# Mutating a nanobody against an Spx/MgsR family regulator

The target was an Spx/MgsR family transcriptional regulator from Sphingomonadales: MLTLHGIPNCDTVKKARTWLAAAGIEARFHDFRKDGVPEALDDWVTALGWEVLLNRAGTSFRALPEAERTGLDAGRALALMRTAPAMIKRPVLCGTSGGGRPVLQVSFKPENWAAALAD

The starting binder was a nanobody: QVQLQESGGGLVQAGGSLRLSCAASGNISIIFAMGWYRQAPGKEREFVAGIRGRRTKYADSVKGRFTISRDNAKNTVYLQMNSLKPEDTAVYYCAAPSILSEDLYWGQGTQVTVSS

Folding the sequences together gives this model.
Amino acid sequence: MLTLHGIPNCDTVKKARTWLAAAGIEARFHDFRKDGVPEALDDWVTALGWEVLLNRAGTSFRALPEAERTGLDAGRALALMRTAPAMIKRPVLCGTSGGGRPVLQVSFKPENWAAALAD
Amino acid sequence: QVQLQESGGGLVQAGGSLRLSCAASGNISIIFAMGWYRQAPGKEREFVAGIRGRRTKYADSVKGRFTISRDNAKNTVYLQMNSLKPEDTAVYYCAAPSILSEDLYWGQGTQVTVSS
């Protein structure tokens, strides 16, 4: 089962949902705000690194005091993301493909997703 | 560049059937899958069906009534629409997810009108 995580009003999340649907790929949707930040976030950070997951380009992060934006590590990045879900890069596609392959993709990148979902 | 050409739309009475076709041409190697969307007047475009290899997905509103299939040799996808209802009236668009872009390739659309 695949789960697509994100915020439903986000354009890139909408595009990913449209792309998956048109490809005949079943995925559940996890809304970071309504459904909460998943416990799996810790596992994602362990697997990929906090730099891959933390959205530093967005308004929420850039509004932080400079002391909060520098000297980051995994623990502080996790705390930021759990406090402010807008700081999690989205979408995140996680789970098992139809062919049984493990999937963990951060940000919608069609070439990477096509390769990961090739069964 | 990929081009998608729909055909098979038309006027049909409720309870009737139609078969839509979508032929893909151009740089086929960048197409990941193919599917169908529809847009009724005053509504947003909505997913109908998608196919990738033997895997298919359907919107709940059409399950059991619509069947998507593909002719791999012709790069053509079909939508068999049975037990049509007036609420199925829409412009039906062929769509193709690409491996190179977030955006889908879209056909021009074909009108399906289901009368009571």

The site spanned the target's helical stretch from K15 to A23, the following loop, G98, and the C-terminal region from F108 to D119. All three nanobody CDRs touched it, as did framework residues Y37 and F47. Numbering is sequential along each chain, with no antibody scheme. Every structure and outcome here was computed, and none was tested in the laboratory.

## 1. R52I

R52I, in CDR2, was predicted to be very harmful. The arginine had lain against target I25, hydrogen-bonded to the L117 backbone and formed a salt bridge with D119. Isoleucine can make neither polar interaction, which may explain why no reliable binding pose emerged.

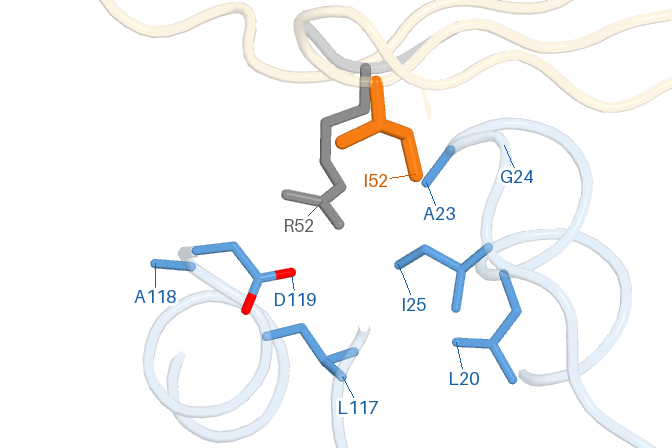
R52I overlaid on the earlier pose near target I25, L117 and D119, with the old side chain gray, the new one orange and target residues blue. Only one of the repeated predictions is pictured each time, with dashes for its possible hydrogen bonds; a bond that most other predictions lack is treated as absent in the text.

## 2. F32Y

F32Y, in CDR1, was also predicted to be very harmful. The phenylalanine had nestled among target W19, A23, I25, A114 and L117, whereas the mutant could not be placed with confidence. This hydrophobic patch probably accommodates an added hydroxyl poorly.

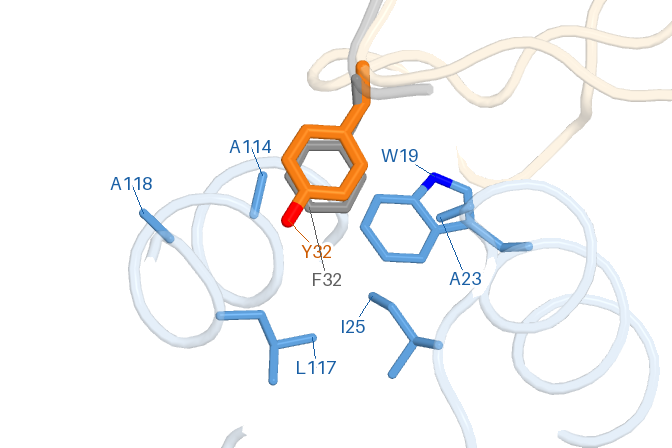
F32Y beside target W19, A23, I25, A114 and L117.

## 3. M34R

M34R, in CDR1, was predicted to be harmless. Both side chains only grazed target A22, so little changed at the interface, and the starting design remained the running best.

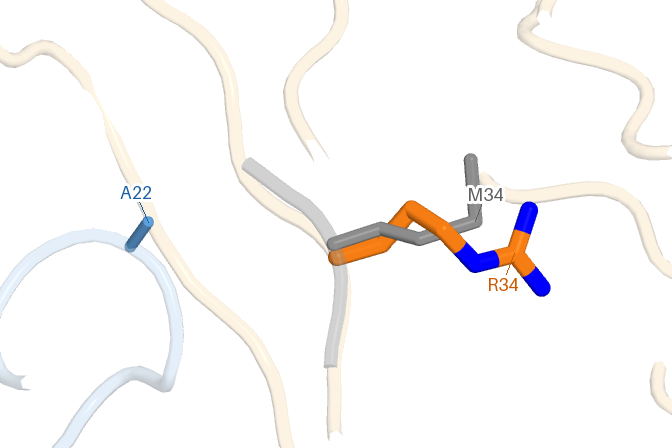
M34R beside target A22.

## 4. D103Q

For D103Q, in CDR3, the prediction was very harmful. The aspartate's salt bridge with target K15 gave way to a faint touch from neutral glutamine, suggesting that the negative charge mattered here.

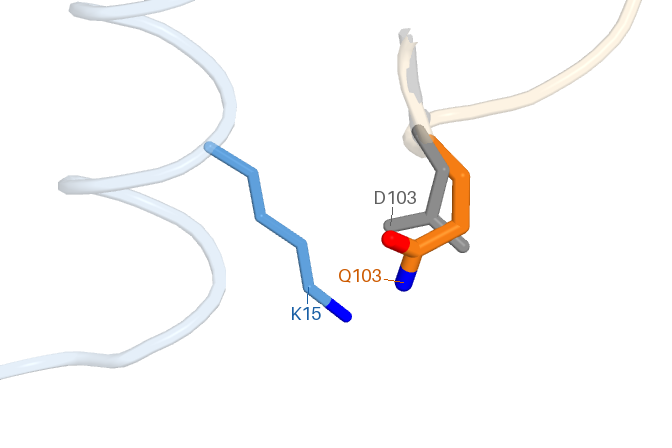
D103Q beside target K15.

## 5. M34D

M34D was predicted to be very harmful, leaving no dependable pose. Methionine's marginal contact with target A22 does not explain that. Since arginine was tolerated, perhaps a short, acidic side chain disturbed the nanobody's own fold.

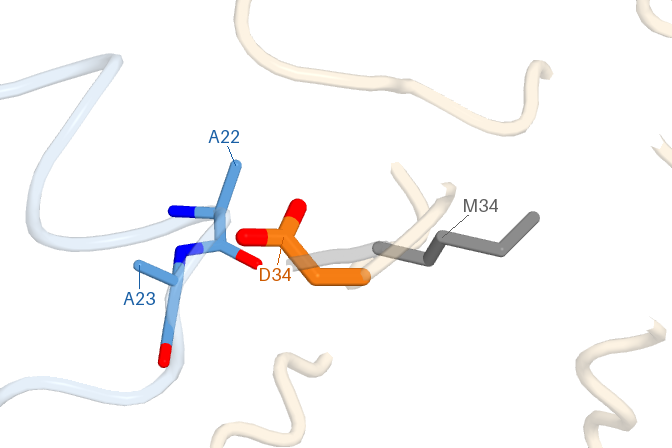
M34D overlaid on the earlier pose near target A22 and A23.

## 6. I51L

I51L, in CDR2, came out as harmless in the prediction and was not kept. Leucine, similar in size and hydrophobicity, brushed target A22, A23 and G24 just as isoleucine had.

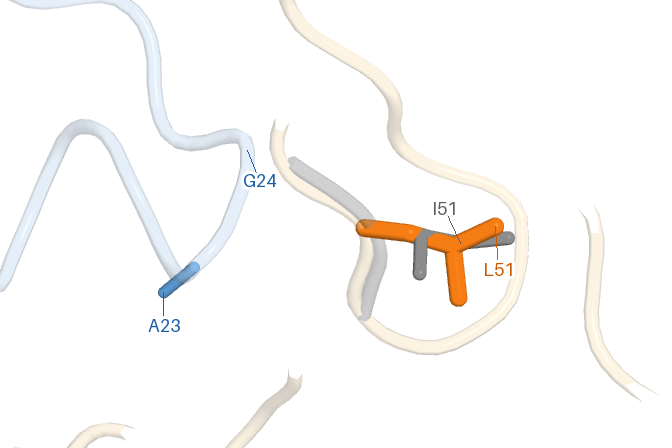
I51L beside target A23 and G24.

## 7. E102I

E102I, in CDR3, was likewise predicted to be harmless and was not kept. Isoleucine gave up the salt bridge to target K15 but still rested against K15, F108 and P110. Packing apparently sufficed here, with binder D103 still available to pair with the lysine.

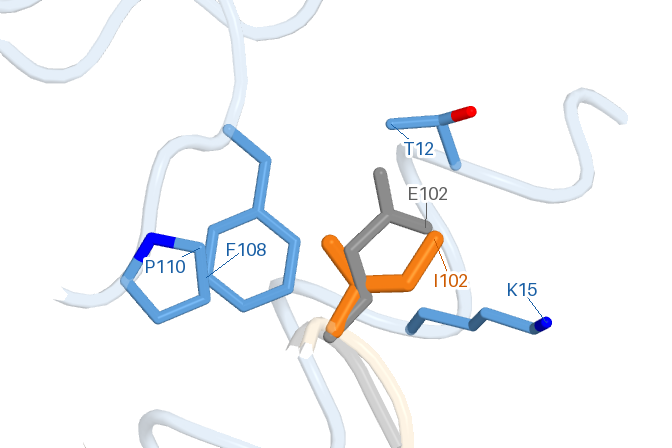
E102I beside target K15, F108 and P110.

## 8. F32M

F32M was predicted to be harmful. Where phenylalanine had covered target W19, A23, I25, A114 and L117, methionine only skimmed A114. Together with the tyrosine mutant, this suggested that the patch favored a flat, wholly nonpolar ring.

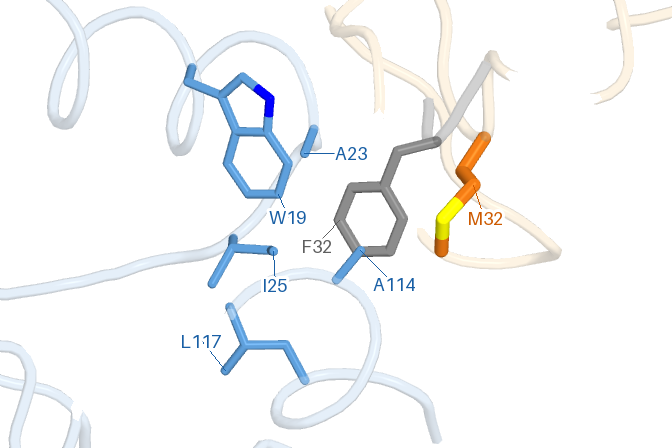
F32M beside target W19, A23, I25, A114 and L117.

## 9. G50R

The prediction for G50R, in CDR2, was harmful. Glycine had scarcely reached target A21, A22 and G24, while arginine pressed against A22, A23 and G24. Binder R52 gained a hydrogen bond to the target A23 backbone, but binder Y37 lost its hold on target T18, and binder F32 left target I25. The added bulk seemed to shift the nanobody.

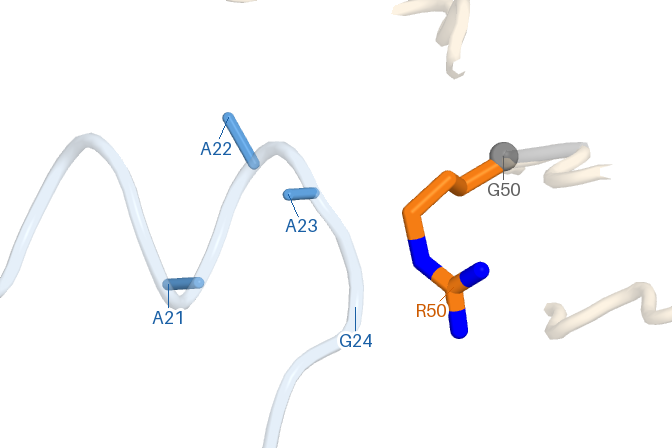
G50R near target A21 to G24, with the old binder overlaid on the new pose.

## 10. L104E

L104E, in CDR3, was predicted to be very harmful. Leucine had sat against target T18 and W19, and with glutamate no convincing pose was found. Burying a charge beside the tryptophan was a likely cost.

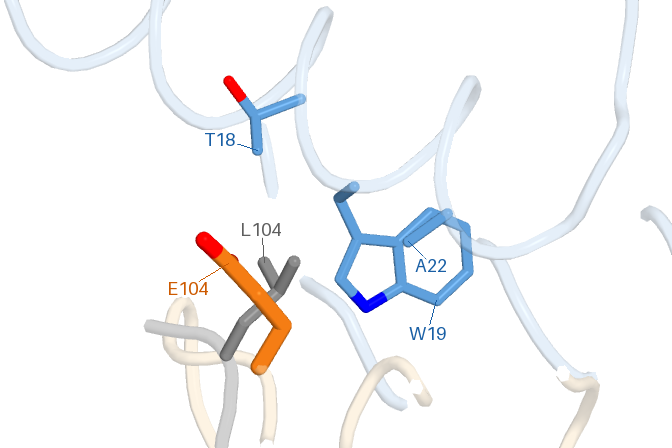
L104E beside target T18, W19 and A22.

## 11. I99L

I99L, in CDR3, was predicted to be very harmful too, with no trustworthy pose. Isoleucine had contacted target A114 while its backbone hydrogen-bonded to that of target E111. Leucine could in principle do both, so the contacts leave this unexplained, although isoleucine's branching near the backbone may have shaped the loop.

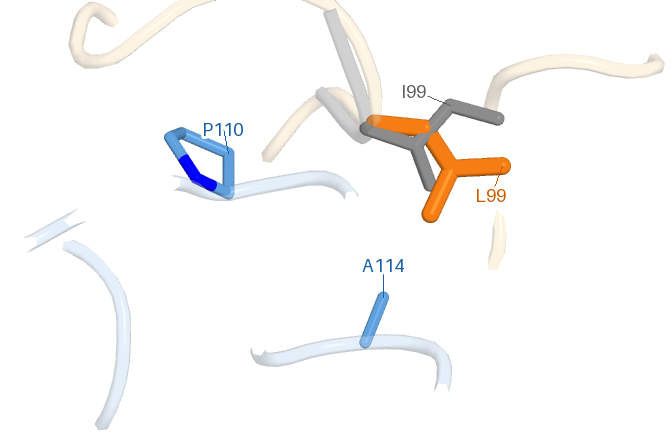
I99L beside target P110 and A114.

## 12. E102V

E102V was predicted to be helpful, and this mutant became the running best. Valine lost the salt bridge and kept the packing against target K15, F108 and P110. Isoleucine had done the same without a gain, so the contacts do not separate them; the smaller side chain may simply have fitted better.

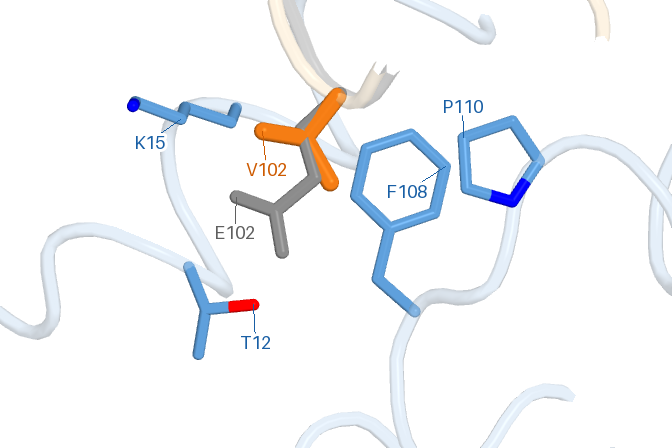
E102V beside target K15, F108 and P110.

## 13. G53R

G53R, in CDR2, was predicted to be helpful and joined V102 in the running best. Glycine had made no consistent contact, and arginine lightly touched target A118 and D119. Binder R52 moved its hydrogen bond from the target L117 backbone to that of A118, where it also packed. Binder R55 gained a bond to the target D119 backbone, while binder F32 lost target I25. Extra positive charge plausibly suited the target's acidic end.

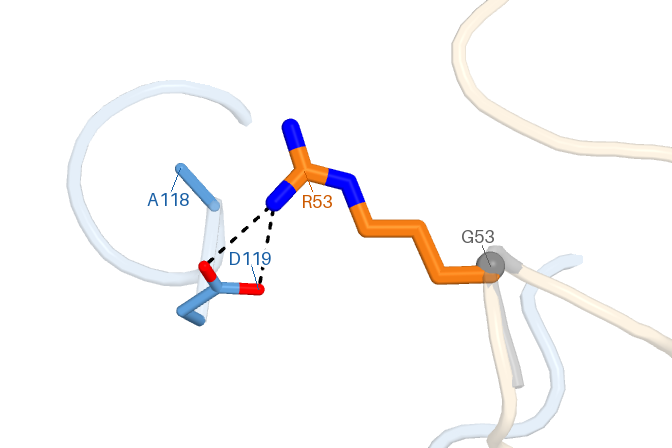
G53R beside target A118 and D119.

## 14. A33V

A33V, in CDR1, was predicted to be very harmful. Alanine had lain directly against target A23, and the valine mutant had no reliable pose. There was probably no room for a larger side chain.

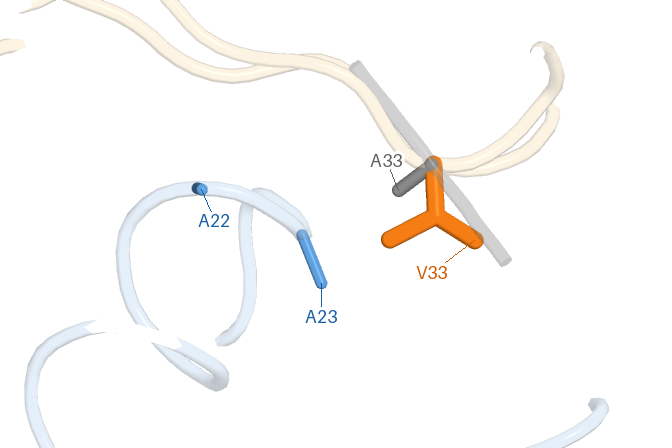
A33V overlaid on the earlier pose near target A22 and A23.

## 15. G50N

G50N was predicted to be harmless and was not kept. Asparagine replaced glycine's faint contacts with hydrogen bonds to the backbone of target A22 and A23. Binder Y37 traded target T18 for a bond to the A22 backbone, binder R52 gained target A23 and I25, and binder F47 lost target A21. Gains and losses appeared to cancel.

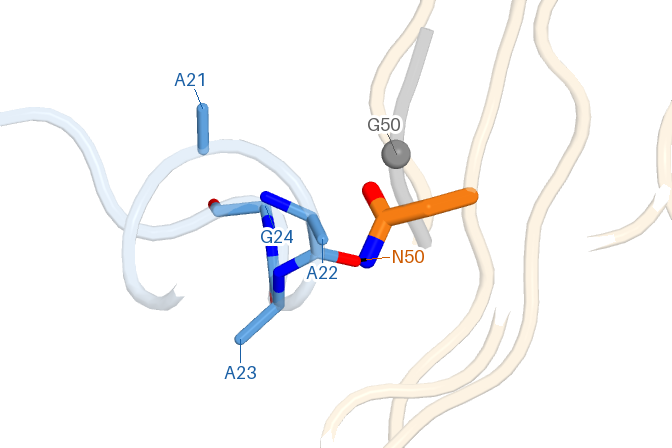
G50N beside target A21 to G24.

## 16. A33G

A33G was predicted to be helpful and entered the running best alongside R53 and V102. Alanine's packing on target A23 dwindled to light contact with A22 and A23, but binder M34 gained a backbone-to-backbone hydrogen bond with target A22. Binder F32 reached target A118 and binder K57 reached target A21, although binder R55 lost its bond to the target D119 backbone. Removing the methyl group probably allowed a closer approach, consistent with the valine result.

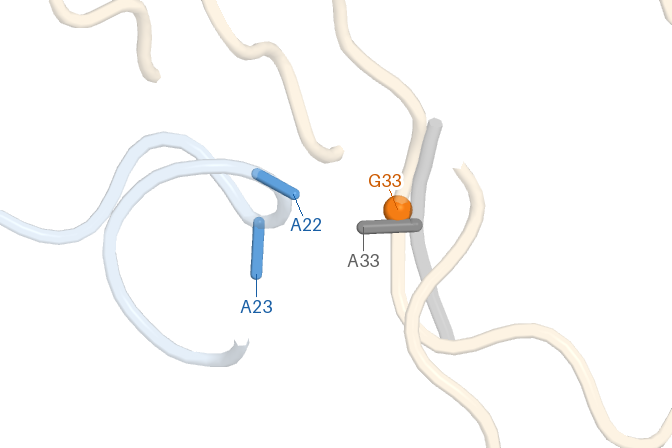
A33G beside target A22 and A23.

## 17. G50F

G50F was predicted to be very harmful. Unlike glycine, the ring packed against target A22 and A23, but the bond between binder M34 and target A22 disappeared. Binder Y37 again left target T18, now bonding to the A21 and A22 backbone. Every replacement at position 50 had displaced Y37, and only the smaller asparagine seemed to compensate.

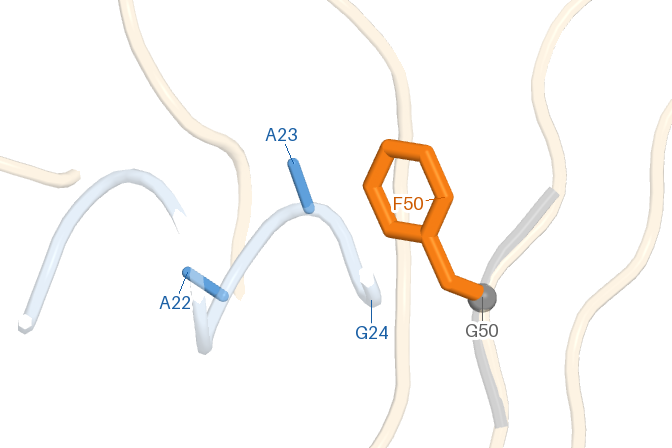
G50F near target A22, A23 and G24, with the old binder overlaid on the new pose.

## What this target wants from a binder

The best design overall carried A33G, G53R and E102V: QVQLQESGGGLVQAGGSLRLSCAASGNISIIFGMGWYRQAPGKEREFVAGIRRRRTKYADSVKGRFTISRDNAKNTVYLQMNSLKPEDTAVYYCAAPSILSVDLYWGQGTQVTVSS

It was predicted to be far better than the start, with a confidently modelled interface.

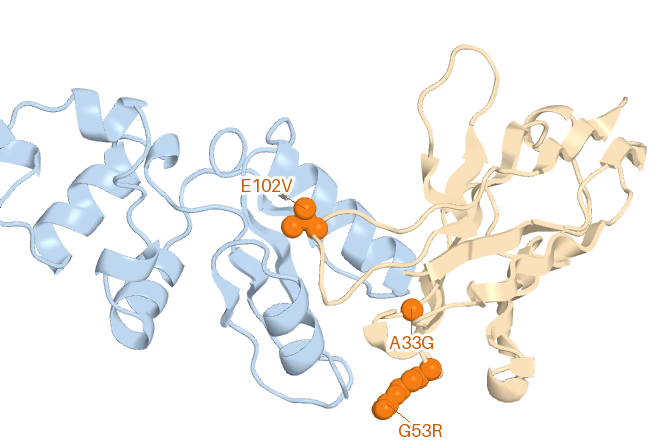
The final complex, with the target pale blue, the binder pale orange and side chains that differ from the start as orange spheres.

The predictions favored a hydrophobic center, with binder F32 on the patch around target W19 and L117, I99 on target A114, and L104 on target T18 and W19. Valine suited binder position 102, against target F108 and P110. Binder Y37, F47, K57, P97, S98 and W106 also contributed contacts but were never varied.

Charge was favored at the edges: binder D103 paired with target K15, and arginines at binder positions 52, 53 and 55 faced target A118 and D119. Opposite target A22 and A23, the predictions favored glycine at binder positions 33 and 50, probably because it let the backbones meet.

They argued against bulk at those two positions, acidic residues at 34 or 104, removing the charge at 52 or 103, and even conservative swaps at 32 or 99.